Scientist: The surface this nanobody covers on the MmcQ-like protein takes in an N-terminal helix, a strand with its adjoining loop, and a second helical patch.

The target sequence is: MNIQQLYEFCLSKKAVTEHFPFDEDTLVFKVGGKMFCLTSLKEWEKGTPALNLKGDPEKNEELRAEYEAINPGFHMNKTYWNTVDFNGDVSDKMMLELINHSYELIYKGLTKKLRDEIEKEAN

The starting binder is: QLQLVESGGGLVQAGGSMRLSCAASRNVDSFVVGWHRQAPGKQRELVAKILFRLTAYADSVKGRFTISRDNTKNTVYLQMNSLKVEDTAVYYCAATDLDLKKTYWGQGTQVTVSS

Predicted starting complex, target first:
Amino acid sequence: MNIQQLYEFCLSKKAVTEHFPFDEDTLVFKVGGKMFCLTSLKEWEKGTPALNLKGDPEKNEELRAEYEAINPGFHMNKTYWNTVDFNGDVSDKMMLELINHSYELIYKGLTKKLRDEIEKEAN
Amino acid sequence: QLQLVESGGGLVQAGGSMRLSCAASRNVDSFVVGWHRQAPGKQRELVAKILFRLTAYADSVKGRFTISRDNTKNTVYLQMNSLKVEDTAVYYCAATDLDLKKTYWGQGTQVTVSS
């Protein structure tokens, strides 16, 4: 999966926007003003692309035990966030599933007002 | 192969404006396209970059410079306003293909800001 495919996939989800909120390098996708997917463009340039994705703490422990490419989130809360490498034992299909799960977790954590506004605009 | 050709440089008085153009020989929509500059005796530095709809700027040019693109012309622009003598440099266009991990450079265009 390349940067354009990642970009298109994230933006295909309801109410997603892209940002550089920290610096000139960290591409961040948000829903309802909250991050669900982060990636370093410098790491893409080096050939070591990775995503920071939110997950459930217990599932995160299971994933990190099972997959070499899944590690505690770099510069993120390590209980809730993983760093997932593209060049390892996580397939593109699984990467898309992890992105979806991160999006759903952030979406469910939004206020009911924000969720209702998003659903109204998507319809 | 990708070729980049810069144009629009020259001499301008401090406080003036100038627009640089970077014409690409093919589509660069999914490339990180940026403007870099190198003053005499200094290291080359990033000035501005664009990827998709996202832009980023060096602190020294924020609020004065604007990067934009016209994908129908495969061209990226740098609008430079409120120019300072410190902006004097050779300005280079660069385009990075993140999939091939390769950066293509133009030959540069001179910008000289006189007081």
């Amino acid at each position: 999966m390349n940067i354009q495919q990642l970009y298109e996939f994230c933006l295909s989800k309801k109410a997603v926007t892209e940002h550089f909120p920290f610096d000139e390098d960290t591409l961040v996708f948000k829903v309802g003003g909250k991050m669900f997917c982060l990636t370093s463009l410098k790491e893409w340039e080096k050939g070591t692309p990775a995503l920071n994705l939110k997950g459930d703490p217990e599932k995160n422990e299971e994933l990190r035990a099972e997959y070499e490419a899944i590690n505690p989130g770099f510069h993120m809360n390590k209980t809730y966030w993983n760093t997932v490498d593209f060049n390892g034992d996580v397939s593109d299909k699984m990467m898309l599933e992890l992105i979806n799960h991160s999006y759903e977790l952030i979406y469910k954590g939004l206020t009911k007002k924000l969720r209702d506004e998003i659903e109204k605009e998507a319809n | 192969q990708l070729q980049l050709v810069e144009s629009g440089g020259g001499l301008v008085q401090a406080g003036g404006s100038m627009r640089l153009s970077c014409a690409a020989s093919r589509n660069v929509d999914s490339f990180v396209v940026g403007w870099h500059r190198q003053a005499p005796g200094k290291q080359r530095e990033l000035v501005a970059k664009i990827l998709f709809r996202l832009t980023a700027y060096a602190d020294s040019v924020k609020g004065r410079f604007t990067i934009s693109r016209d994908n129908t012309k495969n061209t990226v622009y740098l609008q430079m306003n409120s120019l300072k003598v410190e902006d004097t440099a050779v300005y280079y266009c660069a385009a990075t293909d993140l999939d091939l991990k390769k950066t293509y450079w133009g030959q540069g265009t001179q910008v000289t800001v006189s007081s």

How should I read the substitutions?

Colleague: Each step alters the binder and is compared with the incumbent, the best design so far. Numbering is sequential along each chain, without an antibody scheme. Structures and binding effects alike are computed estimates that still need experimental confirmation.

Scientist: In CDR3, Lys101 rests against the target's Glu45 and Gly47. Does Lys101Leu make this a better binder?

Colleague: Yes, it is predicted to, and it becomes the incumbent. Leucine keeps both contacts, which suggests that a positive charge is unnecessary here, though the contacts don't explain the gain.

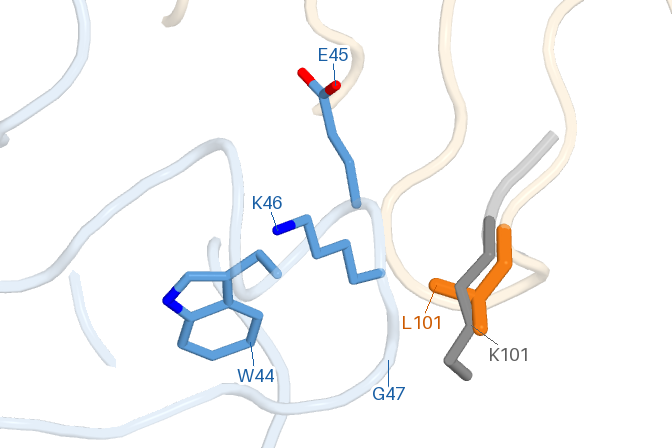
Lys101Leu is shown with the old side chain gray, the new one orange, and target residues Trp44, Glu45, Lys46 and Gly47 blue. In every panel, a dashed line is a polar contact in that particular model; the text counts only contacts that most of the models share.

Scientist: Nearby, the binder's Asp99 touches and hydrogen-bonds to target Asn2. Would you expect Asp99Asn to help engagement?

Colleague: No, I'd expect it to hinder engagement, so aspartate stays. Asparagine still touches Asn2 but loses the hydrogen bond, perhaps because a neutral amide is a poorer acceptor than a carboxylate.

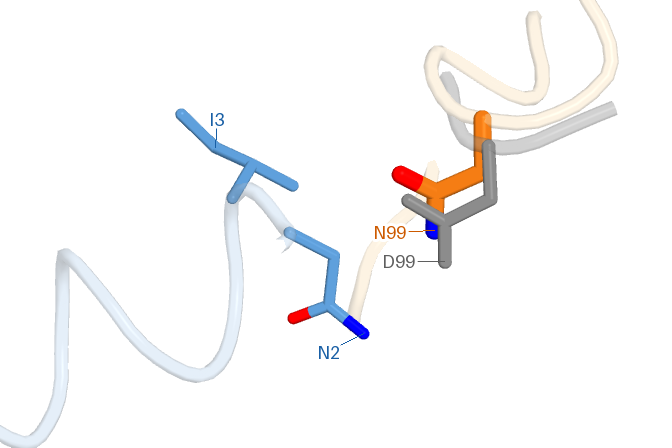
Asp99Asn is shown beside target Asn2 and Ile3.

Scientist: Ala58 in CDR2 only grazes target Glu24. What is your best estimate of whether Ala58Gly strengthens, weakens or preserves binding?

Colleague: It preserves it, by this estimate, and the incumbent stands. Glycine makes no lasting contact, so the lost methyl group probably contributes little.

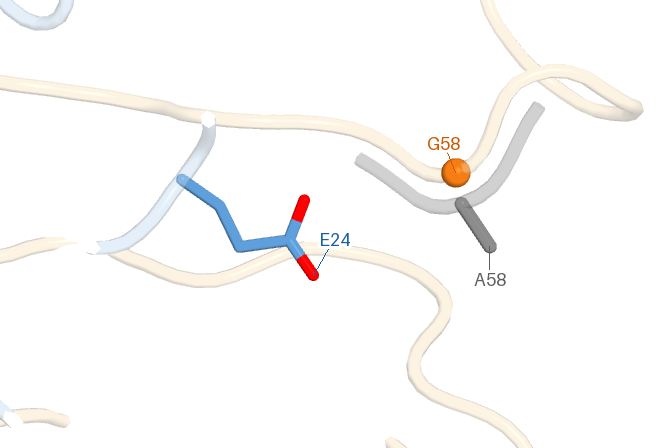
Ala58Gly is shown near target Glu24.

Scientist: Phe52 in CDR2 lies against Ile3, Gln4 and Tyr7 on the target's first helix. Does Phe52Ile improve the binder?

Colleague: No, the prediction is far worse, and phenylalanine stays. The variant cannot be placed reliably on the target, so its contacts are unknown. A shorter, branched side chain may be unable to replace the ring's broad face.

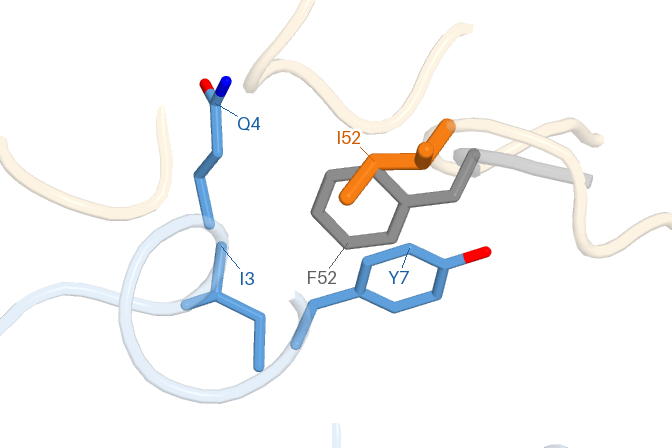
Phe52Ile is shown with target Ile3, Gln4 and Tyr7.

Scientist: Ala56, also in CDR2, sits against target Phe20 and Glu24. Should Ala56Arg help the binder engage?

Colleague: No, it is predicted to hinder engagement greatly and is dropped. No dependable bound arrangement emerges. Although arginine could in principle pair with Glu24, it probably needs more room than this site offers.

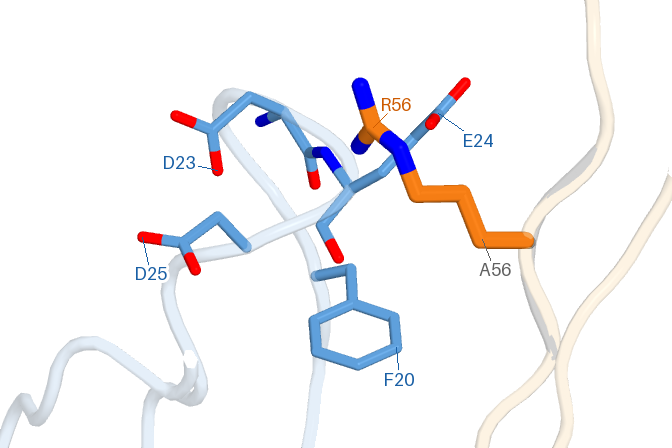
Ala56Arg is laid onto the earlier design's pose, beside target Phe20, Asp23, Glu24 and Asp25.

Scientist: Back at the binder's Asp99, with its hydrogen bond to target Asn2, does Asp99Ile strengthen, weaken or preserve binding?

Colleague: It weakens predicted binding, so aspartate remains. Isoleucine touches Asn2 without the hydrogen bond, and binder Phe52 loses contact with target Ile3. Both replacements suggest that the carboxylate is useful in this incumbent.

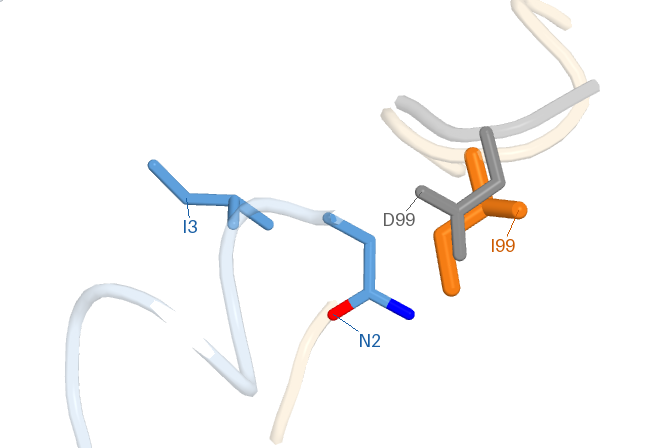
Asp99Ile is shown beside target Asn2 and Ile3.

Scientist: The binder's Leu101 leans on target Glu45 and Gly47. Does Leu101Gly make a better binder?

Colleague: Yes, by prediction, and it becomes the incumbent. Glycine only brushes Glu45, but binder Arg53 now presses against target Glu18, and binder Leu98 reaches target Leu41. Binder Asp99 trades its hydrogen bond to target Asn2 for one to the backbone of Ile3, while binder Leu54 leaves target Leu27. Glycine's flexibility may let the interface settle differently.

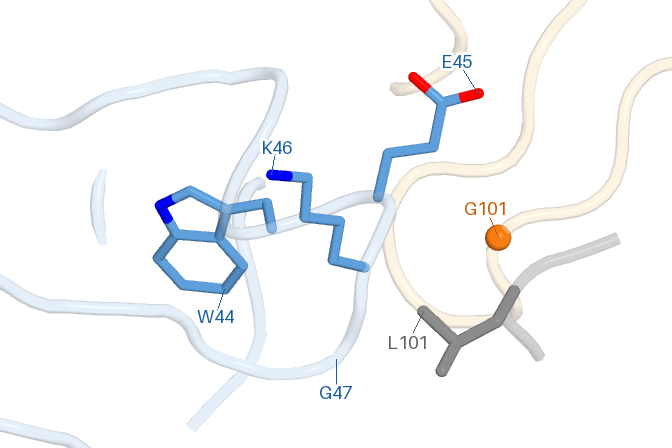
Leu101Gly is shown with target Trp44, Glu45, Lys46 and Gly47.

Scientist: Leu98 in CDR3 nestles among target Ile3, Leu41 and Glu45. Would you expect Leu98Tyr to help?

Colleague: No, modelled engagement is far worse, so leucine stays. The variant has no trustworthy placement. Tyrosine's rigid ring and hydroxyl may fit poorly in this largely nonpolar space between helices.

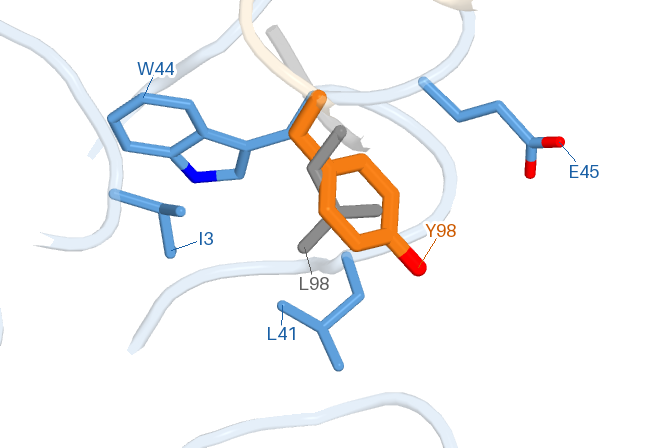
Leu98Tyr is shown among target Ile3, Leu41, Trp44 and Glu45.

Scientist: Tyr57 in CDR2 hardly reaches target Glu24. What is your estimate for Tyr57Asn: stronger, weaker or preserved binding?

Colleague: Preserved, as computed, and the incumbent is unchanged. Asparagine has the same glancing contact, so the ring probably adds little to the interface.

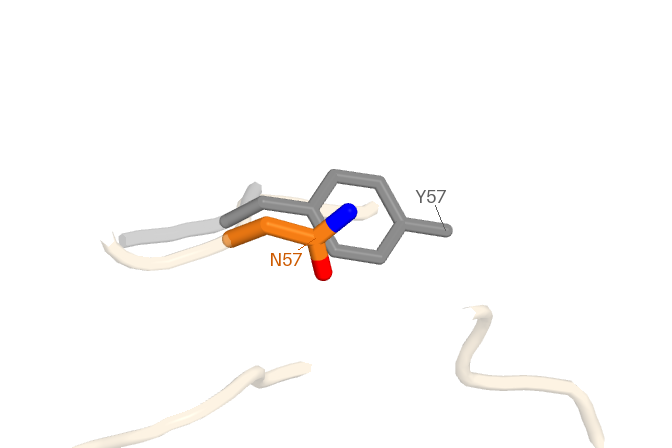
Tyr57Asn is shown with no target residue close enough to draw.

Scientist: Ser30 in CDR1 meets target Gln4. Does Ser30Leu give a better binder?

Colleague: No, a far worse one by prediction, so serine stays. Leucine still meets Gln4, and the contacts don't explain the drop. A bulky, nonpolar group may be ill suited beside that polar side chain.

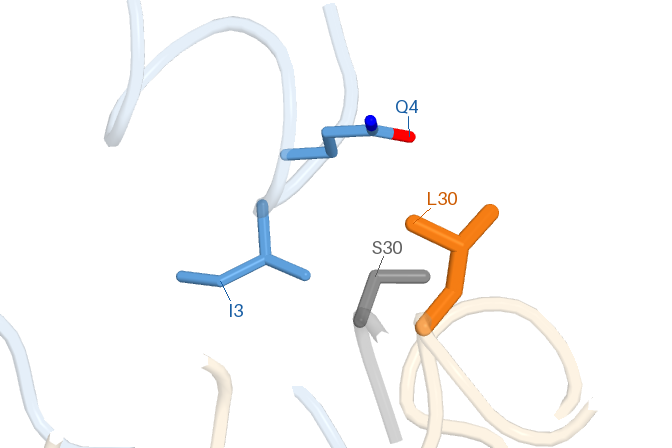
Ser30Leu is shown beside target Ile3 and Gln4.

Scientist: The binder's Gly101 just skims target Glu45. Would you expect Gly101Tyr to aid engagement?

Colleague: No, it is expected to hinder it, and glycine stays. Tyrosine spreads over target Trp44, Glu45, Lys46 and Gly47, and binder Leu54 regains target Leu27. However, binder Leu98 loses target Leu41, and binder Asp99 loses its bond to the backbone of target Ile3. The ring may gain its contacts at the expense of the rest of the loop.

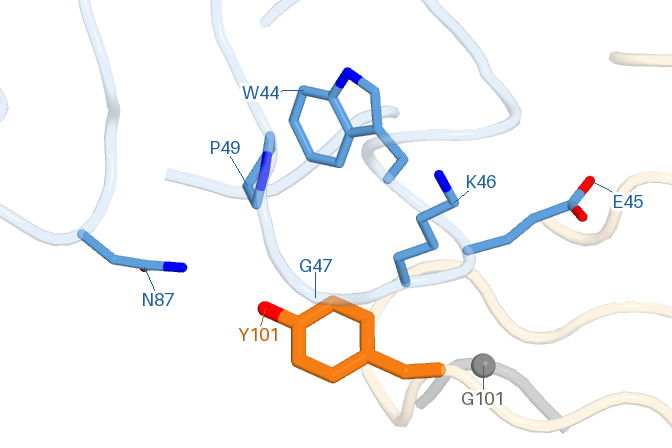
Gly101Tyr is shown with target Trp44, Glu45, Lys46, Gly47, Pro49 and Asn87.

Scientist: Leu54 in CDR2 lies along the target strand at Glu18, His19 and Phe20. Do you estimate that Leu54Ala strengthens, weakens or preserves binding?

Colleague: It strengthens predicted binding greatly and becomes the incumbent. Alanine keeps those strand contacts. Binder Arg53 gains a hydrogen bond to the backbone of target Val16, binder Phe52 reaches target Glu18, and framework Leu46 meets target Glu24. Binder Asp99 loses its contact with target Asn2 and its bond to Ile3. The smaller side chain probably lets CDR2 sit closer to the strand, outweighing those losses.

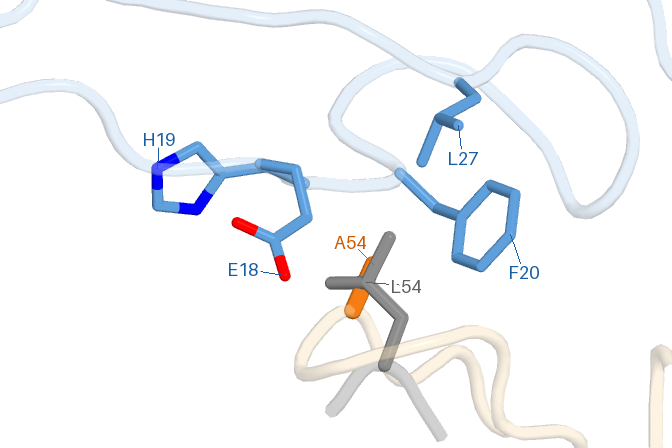
Leu54Ala is shown with target Glu18, His19, Phe20 and Leu27.

Scientist: Val28 in CDR1 has no consistent contact with the target. Does Val28Ile make a better binder?

Colleague: No, it is predicted to be about the same and isn't kept. Isoleucine also finds no steady partner. Binder Val32 picks up target Leu41, apparently to little effect.

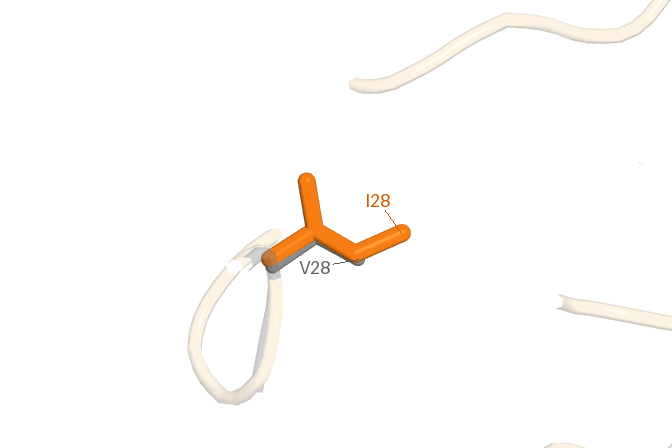
Val28Ile is shown with no target residue near enough to draw.

Scientist: The binder's Phe52 now touches target Ile3, Tyr7 and Glu18. Would you expect Phe52Val to help engagement?

Colleague: No, I'd expect it to hinder engagement severely, so the incumbent stands. Valine retains only Tyr7. Binder Arg53 loses its bond to target Val16, although binder Asp99 regains contact with target Asn2. Valine seems too short to bridge helix and strand.

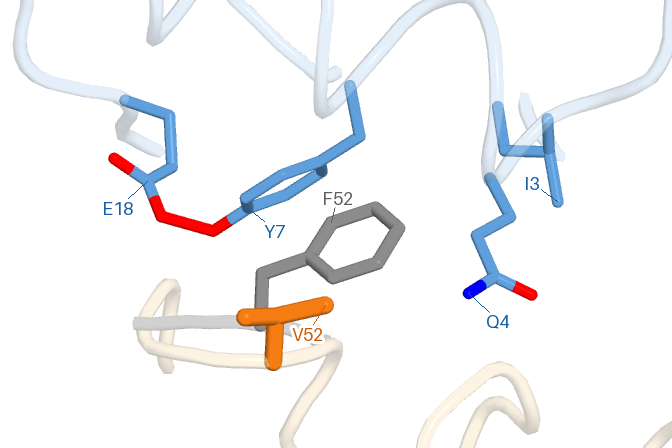
Phe52Val is shown with target Ile3, Gln4, Tyr7 and Glu18.

Scientist: Starting from that same phenylalanine and its contacts, what is your estimate for Phe52Met?

Colleague: Computed binding is far weaker, and phenylalanine stays. Methionine also keeps only target Tyr7, despite its length. With isoleucine and valine faring badly too, the ring's shape appears to matter beyond its hydrophobicity.

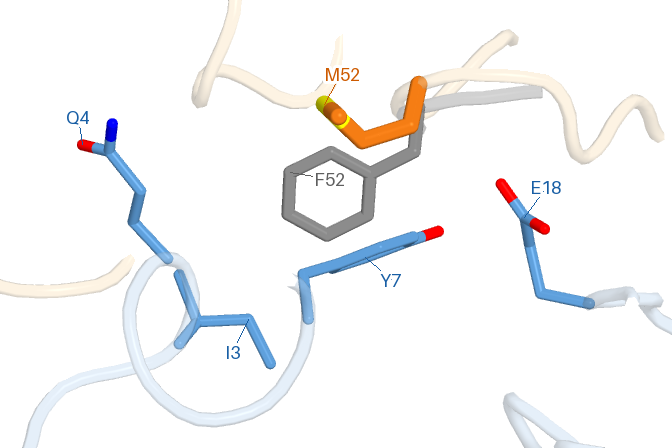
Phe52Met is shown with target Ile3, Gln4, Tyr7 and Glu18.

Scientist: The binder's Gly101 still only brushes target Glu45. Does Gly101Lys, which restores the starting residue, make a better binder?

Colleague: No, the prediction is about the same, so glycine is retained. Lysine touches target Glu45, Lys46 and Gly47, and binder Asp99 again touches and hydrogen-bonds to target Asn2. Since the earlier steps away from lysine help, this position's effect may depend on the rest of the binder, which now has Ala54.

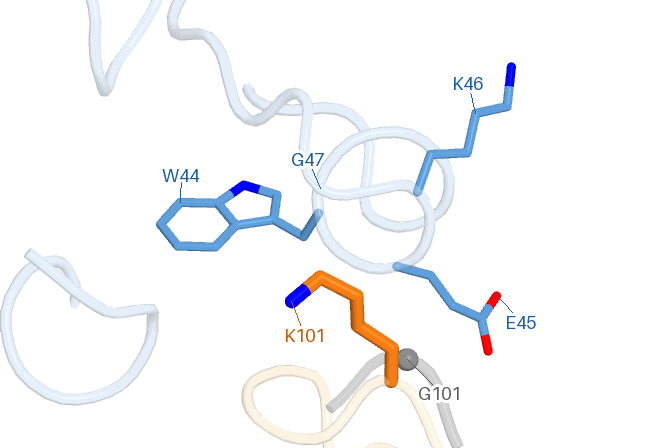
Gly101Lys is shown with target Trp44, Glu45, Lys46 and Gly47.

Scientist: Which design comes out best overall?

Colleague: It is Leu54Ala/Lys101Gly, which is predicted to bind far better than the start and has a confidently modelled interface.

Its sequence is: QLQLVESGGGLVQAGGSMRLSCAASRNVDSFVVGWHRQAPGKQRELVAKILFRATAYADSVKGRFTISRDNTKNTVYLQMNSLKVEDTAVYYCAATDLDLGKTYWGQGTQVTVSS

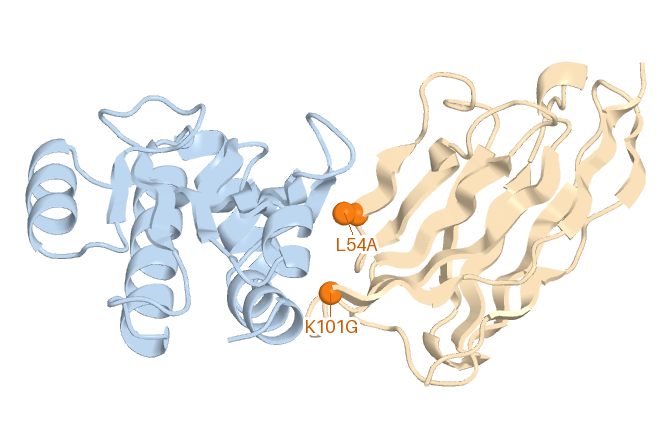
The whole final complex is shown with the target pale blue, the binder pale orange, and the side chains that differ from the start as orange spheres.

Scientist: So what does this target want from a binder?

Colleague: The predictions favor a close-fitting CDR2, with an aromatic Phe52 spanning target Ile3, Tyr7 and Glu18, and small side chains at binder positions 54 and 56 against target Phe20. In CDR3, they favor an aliphatic Leu98 among target Ile3, Leu41, Trp44 and Glu45, and in CDR1 a small, polar Ser30 beside target Gln4.

Charged residues complete the modelled interface. Binder Arg53 forms a salt bridge with target Glu18 and hydrogen-bonds to the backbone of Val16, while binder Lys49 bonds to the backbone of target Glu24, though no step tests either residue.

Binder positions 28, 57 and 58 tolerate the substitutions tried. Aspartate is preferred at 99 where tested, and glycine suits 101, with lysine about equal once Ala54 is present. The predictions argue against aliphatic or methionine replacements for Phe52, and against bulk where the binder seems to need room: leucine at 30 or 54, arginine at 56, and tyrosine at 98 or 101.